Client: The target is the sporulation protein YqfC from Clostridia. What chemical problem does its surface pose?

Consultant: A binder has to cover greasy side chains on both a helix and a set of strands, while satisfying the exposed backbone groups and charges around them. Every structure and effect described here is a computed prediction rather than a measurement.

Client: The target sequence is: MNLNQHSKNVQQKIAHYLDIPKEIILDLPKITLIGDIQLYIENHRGIIEYTSEKIRIAIAIGELEIGGEKLVIRNITREEMYLDGHIKSVQFNR

The starting minibinder, our first baseline, is: MSKIQQLLEYMEENREEVREVLEPKNEKLFKETMEAFDEAYKVYKKSQVHLKEFSGNPGEESKPLYKELKKVIDEFDAKSKVFKRKLRKVMAQ

Predicted starting complex, target first:
């Protein structure tokens, strides 16, 4: 690997991680389920309630209620949240 | 892991490679960027400690733990924004 290609690879990795999220315009949560075992949320407004069977999350349009078993919040930032467990229900409440 | 957390881990694991690429672009700005990186990385690690305690204590015990975690999340967000702004500047040199 030559130095010019190495420099381009490093710069490309940094630029990749610096992308601006498009959700800024819509002010809406983006909710992604991976089967019934993982849930990923972008653009949340914090946690209202956290138990092993129920997680209530504030969002712009109200609340998101996740029902299940062995629910765990594995990661949370200002904008993102990652949940694991056995997910039985996802309900939007106004 | 979030994108900002992945960036922080990448930069920590690859400090020498990052320095070799970015320092020649602007030595003063690179130094400022790495100072901001060190602050953001420290708060990121602090947030992981708070997160582990919060995540492991669901129910009523989670309420005061969330209050403390939220403070660290807000601090991490603020430090991350400063770091990212400086990083973008040195990248653009």
């Amino acid at each position: 690997m030559n130095l010019n290609q190495h420099s381009k690879n490093v710069q490309q990795k940094i630029a990749h991680y610096l992308d601006i999220p498009k959700e800024i315009i819509l002010d809406l949560p983006k909710i992604t389920l991976i089967g019934d075992i993982q849930l990923y949320i972008e653009n949340h407004r914090g946690i209202i309630e956290y138990t092993s069977e129920k997680i209530r999350i504030a969002i712009a349009i109200g609340e998101l209620e996740i029902g299940g078993e062995k629910l765990v919040i594995r990661n949370i930032t200002r904008e993102e949240m990652y949940l694991d467990g056995h997910i039985k229900s996802v309900q939007f409440n106004r | 892991m979030s994108k900002i957390q992945q960036l922080l881990e990448y930069m920590e694991e690859n400090r020498e490679e990052v320095r070799e690429v970015l320092e020649p672009k602007n030595e003063k700005l690179f130094k400022e960027t790495m100072e901001a990186f060190d602050e953001a990385y420290k708060v990121y690690k602090k947030s992981q400690v708070h997160l582990k305690e919060f995540s492991g204590n669901p129910g009523e015990e989670s309420k005061p733990l969330y209050k403390e975690l939220k403070k660290v999340i807000d601090e991490f967000d603020a430090k991350s924004k400063v770091f990212k702004r400086k990083l973008r500047k040195v990248m653009a040199q």

In the first trial, do the binder changes I73D and D77E improve recognition of the target?

Consultant: No, predicted recognition worsens greatly. Binder I73 lies against target I76, T77 and R78, and binder D77 forms a salt bridge with that arginine. The variant cannot be placed reliably. Putting a charge into a packed site is a plausible cause, though the changes are not separated.

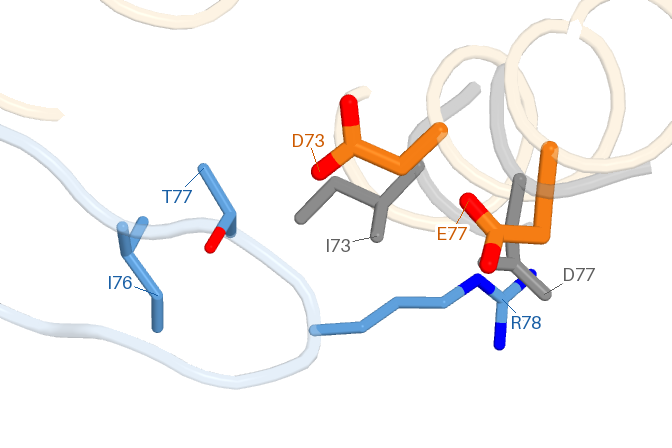
I73D and D77E beside target I76, T77 and R78, with old side chains gray, new ones orange and target residues blue. Throughout, dashed lines are the polar contacts of just the one model drawn; a bond that most other predictions lack is treated as absent in the text.

Client: Would you expect Q6E, Y10L and Y66F to destabilise the complex?

Consultant: Yes, it is likely destabilised. Binder E6 gains a hydrogen bond to target Y17, and binder L10 touches target K13 and Y17. Binder F66 still meets target I47 but lacks the hydroxyl that bonded to its backbone, a loss that may outweigh the gains.

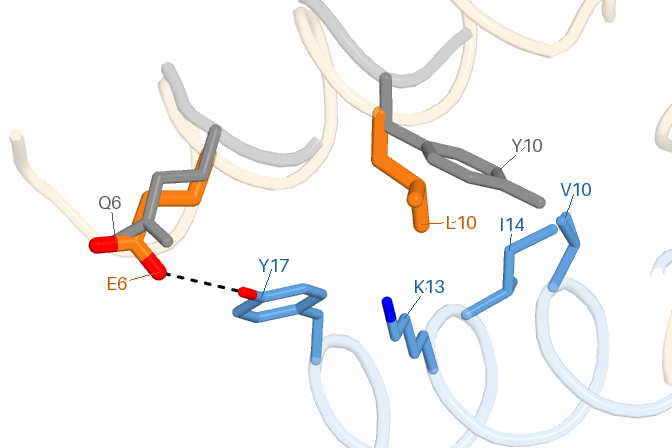
Y10L and Q6E beside target V10, K13, I14 and Y17.

Client: Hypothetically, would Q5T with P58L make binding worse or better?

Consultant: Far worse, by prediction. Binder Q5 hydrogen-bonds to target N75, and binder P58 rests on target Y50 and T51. No dependable arrangement emerges for the variant. Threonine may be too short for that bond, and losing proline may loosen the binder's loop.

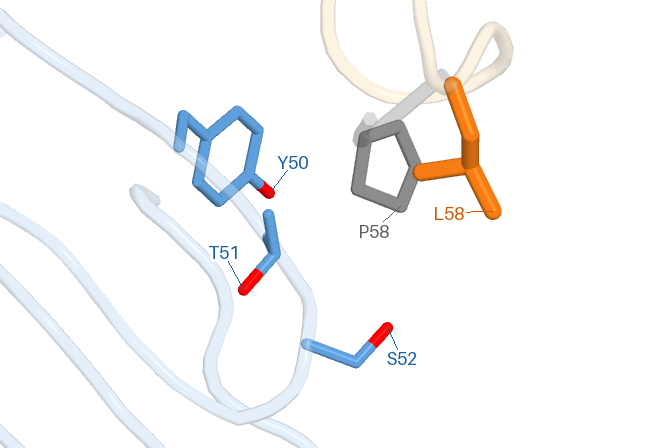
P58L, overlaid on the earlier design's pose, near target Y50, T51 and S52.

Client: Is the V21N, Y66W and K84V variant predicted to bind less well than the baseline?

Consultant: No, better binding is predicted, so this becomes the baseline. Binder W66 keeps the hydrogen bond to the backbone of target I47 and also reaches target G46 and I76. Binder N21 stays against target S7 and V10 but leaves Q11, while binder V84 touches target L18 as the lysine did. Tryptophan's broad ring and NH donor offer an attractive explanation, but the gain belongs to all three changes together.

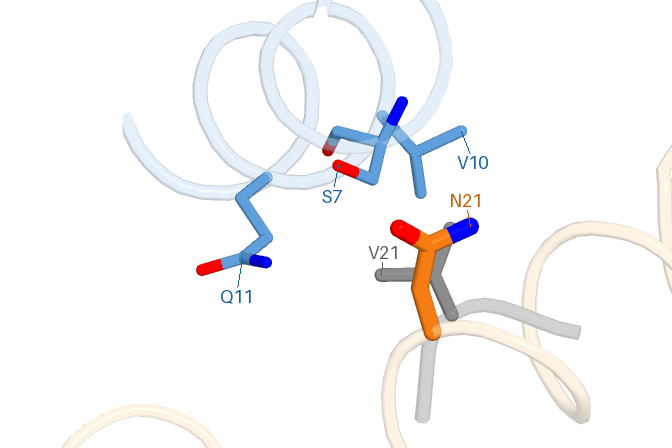
V21N beside target S7, V10 and Q11.

Client: Do S62Q and W66R confer improved recognition?

Consultant: No, modelled recognition worsens. Binder Q62, like the serine, touches target Y50 and bonds to its backbone. Binder R66 still meets target I47, but gives up G46 and I76 and moves its hydrogen bond to the backbone of I48. A flexible, charged donor seems a poor substitute for the ring.

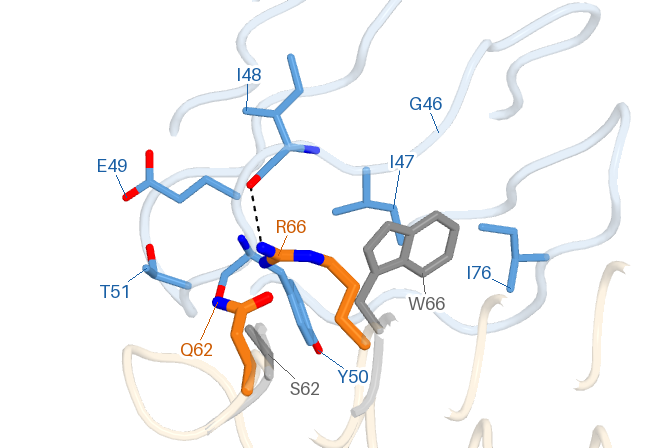
W66R and S62Q beside target G46, I47, I48, Y50 and I76.

Client: Would you expect P58M and R88K to destabilise the complex?

Consultant: Yes, it is likely less stable. Binder M58 adds target S52 to the proline's contacts, but binder S62 stops packing against target Y50. Binder R88 touches target L18 and bonds to its backbone, whereas K88 does neither and sits near the positive target K22. Either change could be responsible.

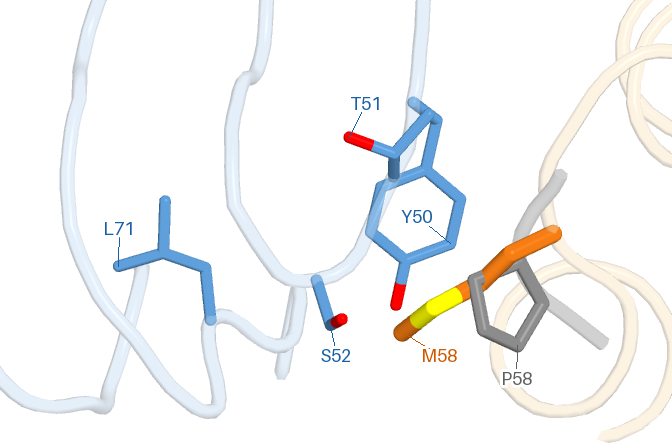
P58M beside target Y50, T51, S52 and L71.

Client: Would L7S with Y10N, hypothetically, make this binder worse or better?

Consultant: Better, as modelled, and both enter the baseline. Binder L7 lies against target I14 and Y17, whereas S7 bonds to the backbone of Y17 and touches L18. Binder N10 keeps the tyrosine's contact with target Y17 but loses K13. Binder V18 and L22 now reach target I14, so the smaller side chains may let the helices settle differently.

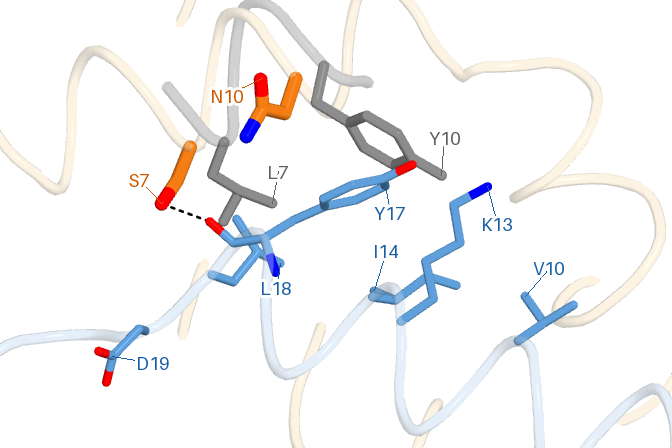
L7S and Y10N beside target K13, I14, Y17 and L18.

Client: Is weaker binding expected from E17Y with F54L?

Consultant: Yes, weaker binding is predicted. In this baseline, binder E17 forms a salt bridge with target K13, and its tyrosine replacement finds no lasting partner. Binder F54 spans target I47, Y50 and I73, while L54 reaches only Y50. Leucine probably underfills that hydrophobic patch, though the lost charge pair may contribute.

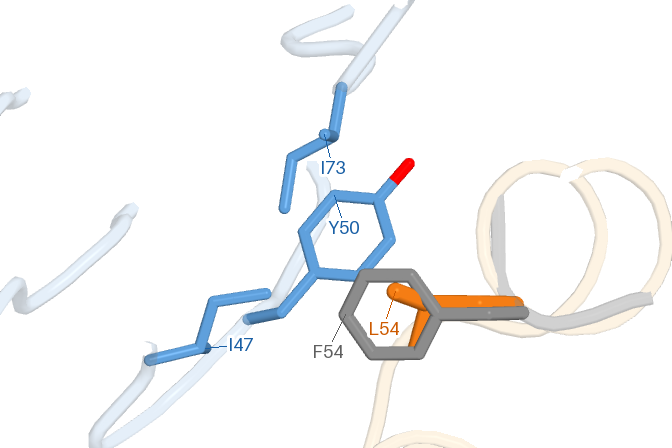
F54L beside target I47, Y50 and I73.

Client: Do N10E and E17L improve recognition?

Consultant: No, predicted recognition is essentially unaffected, and the baseline stays. The salt bridge to target K13 passes from binder position 17 to E10, while binder L17 lies along target H6, S7 and V10. It looks like an even trade.

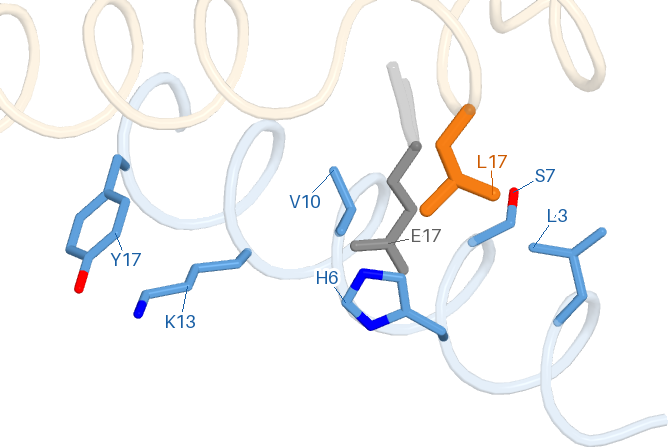
E17L beside target H6, S7, V10 and K13.

Client: Would you expect S7A and F54R to destabilise the complex?

Consultant: Yes, it is likely destabilised severely. The variant has no trustworthy placement, so I can only reason from the old contacts. Alanine cannot make the side-chain bond from binder S7 to the backbone of target Y17. Arginine brings a charge to where binder F54 covers target I47, Y50 and I73, which is probably costly.

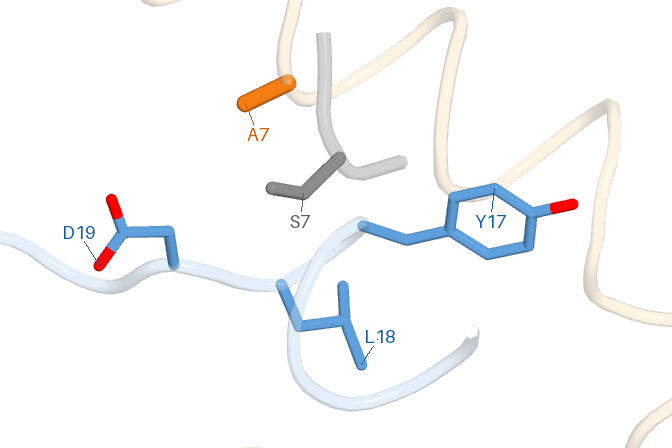
S7A, overlaid on the earlier design's pose, near target Y17, L18 and D19.

Client: Hypothetically, is binding worse or better with S7L and M11L?

Consultant: Better, by prediction, and both are carried forward. Restoring binder L7 trades the serine's hydrogen bond for contact with target I14 and Y17. Binder M11 only grazes target L18, whereas L11 sits against I14. Binder K3 also gains contacts with target Y17 and I20 and a salt bridge to E80. The leucines may work as a pair on the greasy face of the target's helix.

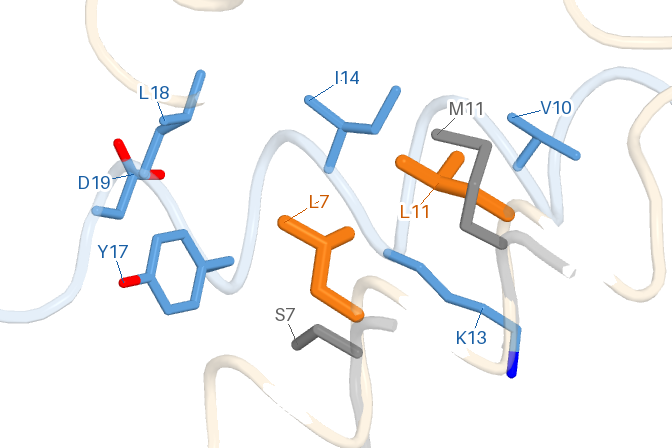
S7L and M11L beside target I14, Y17 and L18.

Client: Would the N10E and E27P variant be expected to bind less well than this baseline?

Consultant: Yes, weaker binding is predicted. Binder E10 keeps the asparagine's contact with target K13 and adds a salt bridge. Binder position 27 has no steady contact before or after, but it lies in the second helix, which proline could distort. That might explain why binder N21 and L22 lose target V10 and I14, respectively.

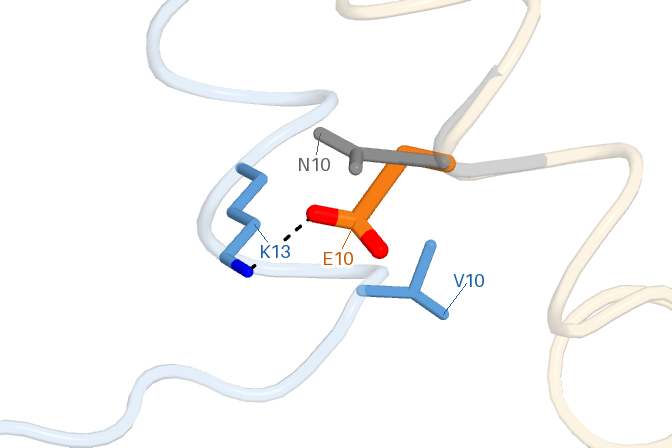
N10E beside target V10 and K13.

Client: Does E17L with E27P confer improved recognition?

Consultant: No, computed recognition worsens. Binder E17 here hydrogen-bonds to target H6, while L17 touches target I14 instead. Binder L7, N10 and N14 each lose a contact with the target's helix. Proline is common to this trial and the previous one, which casts suspicion on it without isolating it.

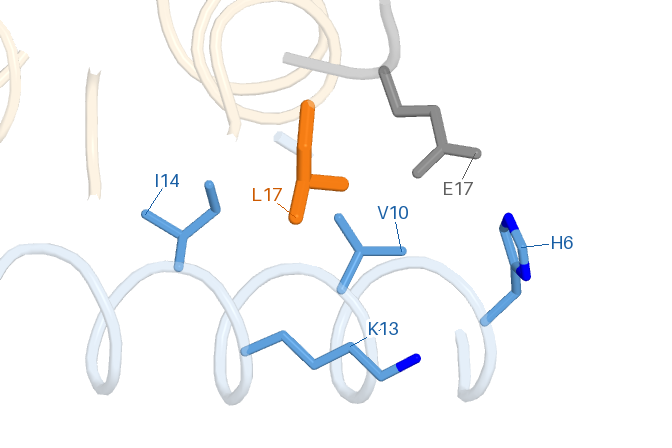
E17L beside target H6, V10, K13 and I14.

Client: Would you expect I73D and D77F to destabilise the complex?

Consultant: Yes, a large loss of stability is likely. No reliable bound arrangement appears. The changes remove both the binder isoleucine lying against target I76, T77 and R78 and an aspartate paired with R78. Any relief from repulsion between binder D77 and target E79 seems not to compensate.

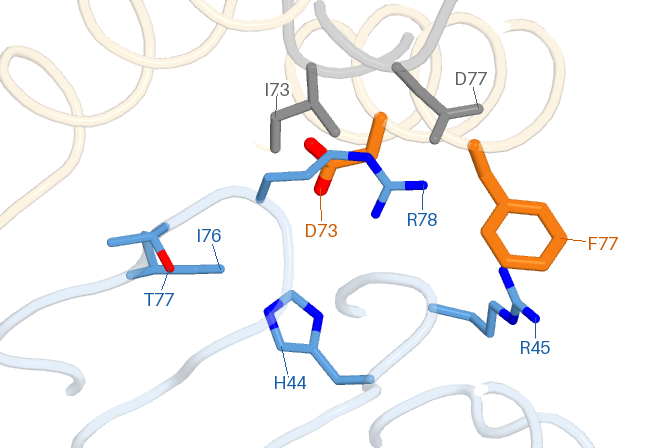
I73D and D77F beside target I76, T77 and R78.

Client: Hypothetically, would S2R, N21L and D77Y make binding worse or better?

Consultant: Far worse, as modelled. In the baseline, binder S2 only brushes target N75, T77, E80 and Y82, binder N21 meets target S7 and V10, and binder D77 pairs with target R78. The variant's contacts are too uncertain to read. Every trial replacing D77 fares very badly, suggesting that its salt bridge matters, although it never changes alone.

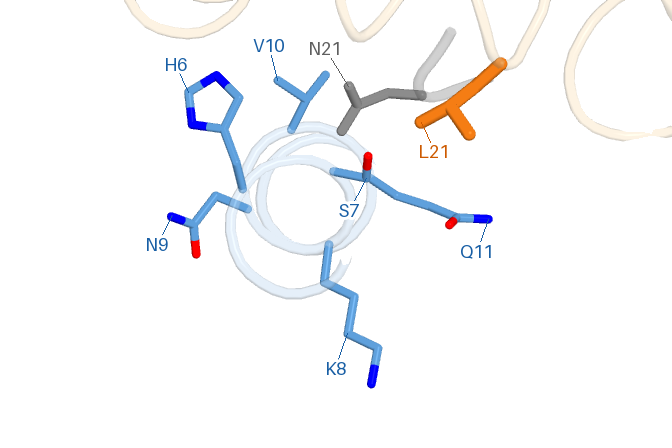
N21L, overlaid on the earlier design's pose, near target S7, V10 and Q11.

Client: Is weaker binding predicted with N10E, E17L and V43A?

Consultant: No, comparable binding is expected, and the baseline stays. Binder E10 still touches target K13, and binder L17 touches target H6 without the glutamate's hydrogen bond. Binder position 43 has no stable target contact either way. Since N10E and E17L are tolerated here, E27P becomes the likelier cause of the losses in the trials containing it.

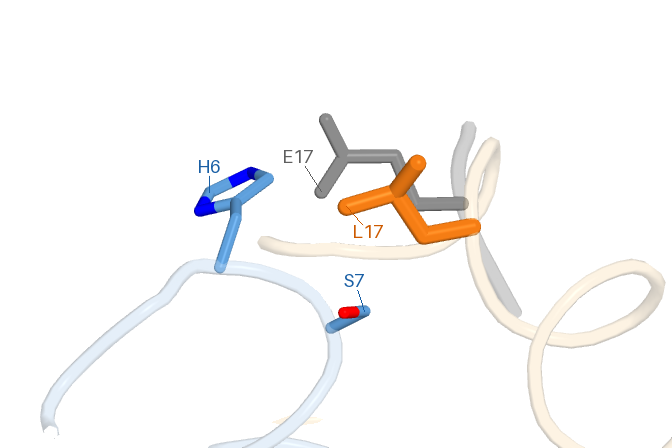
E17L beside target H6 and S7.

Client: Which design is best overall?

Consultant: The baseline reached with S7L and M11L, which is predicted to bind far better than the start, with a confidently modelled interface. It carries Y10N, M11L, V21N, Y66W and K84V, with position 7 back at leucine.

Its sequence is: MSKIQQLLENLEENREEVRENLEPKNEKLFKETMEAFDEAYKVYKKSQVHLKEFSGNPGEESKPLWKELKKVIDEFDAKSKVFVRKLRKVMAQ

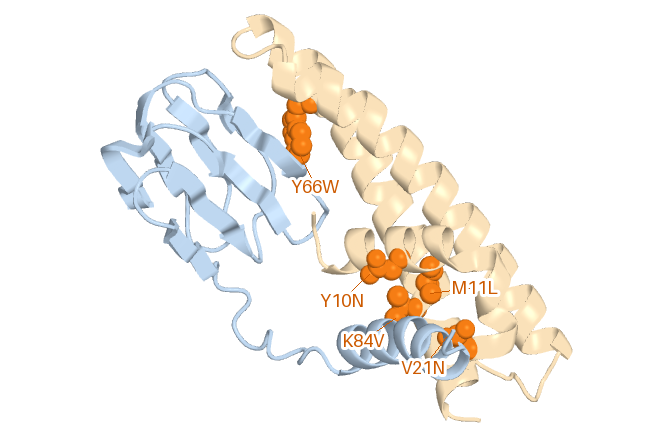
The whole final complex, with the target pale blue, the binder pale orange and side chains that differ from the start as orange spheres.

Client: So what does this target want from a binder?

Consultant: On the target's strands and loops, the predictions favor aromatic rings: binder F54 across target I47, Y50 and I73, and binder W66, which also donates a hydrogen bond to the target's backbone. They favor keeping the binder's P58 loop against target Y50, binder Q5 bonded to target N75, and the binder's hydrophobic I73 and acidic D74 and D77 around target R78.

Along the target's helix, they favor leucines at binder positions 7 and 11 against target I14, with binder R88 bonding to the backbone of target L18. Binder positions 10 and 17 are more permissive.

As these lessons come from combined changes, each is an inference. The predictions argue against charge at binder position 54 or 73, losing the acid at 77, removing the ring or the donor at 66, and proline at helical position 27, even though it makes no steady contact with the target.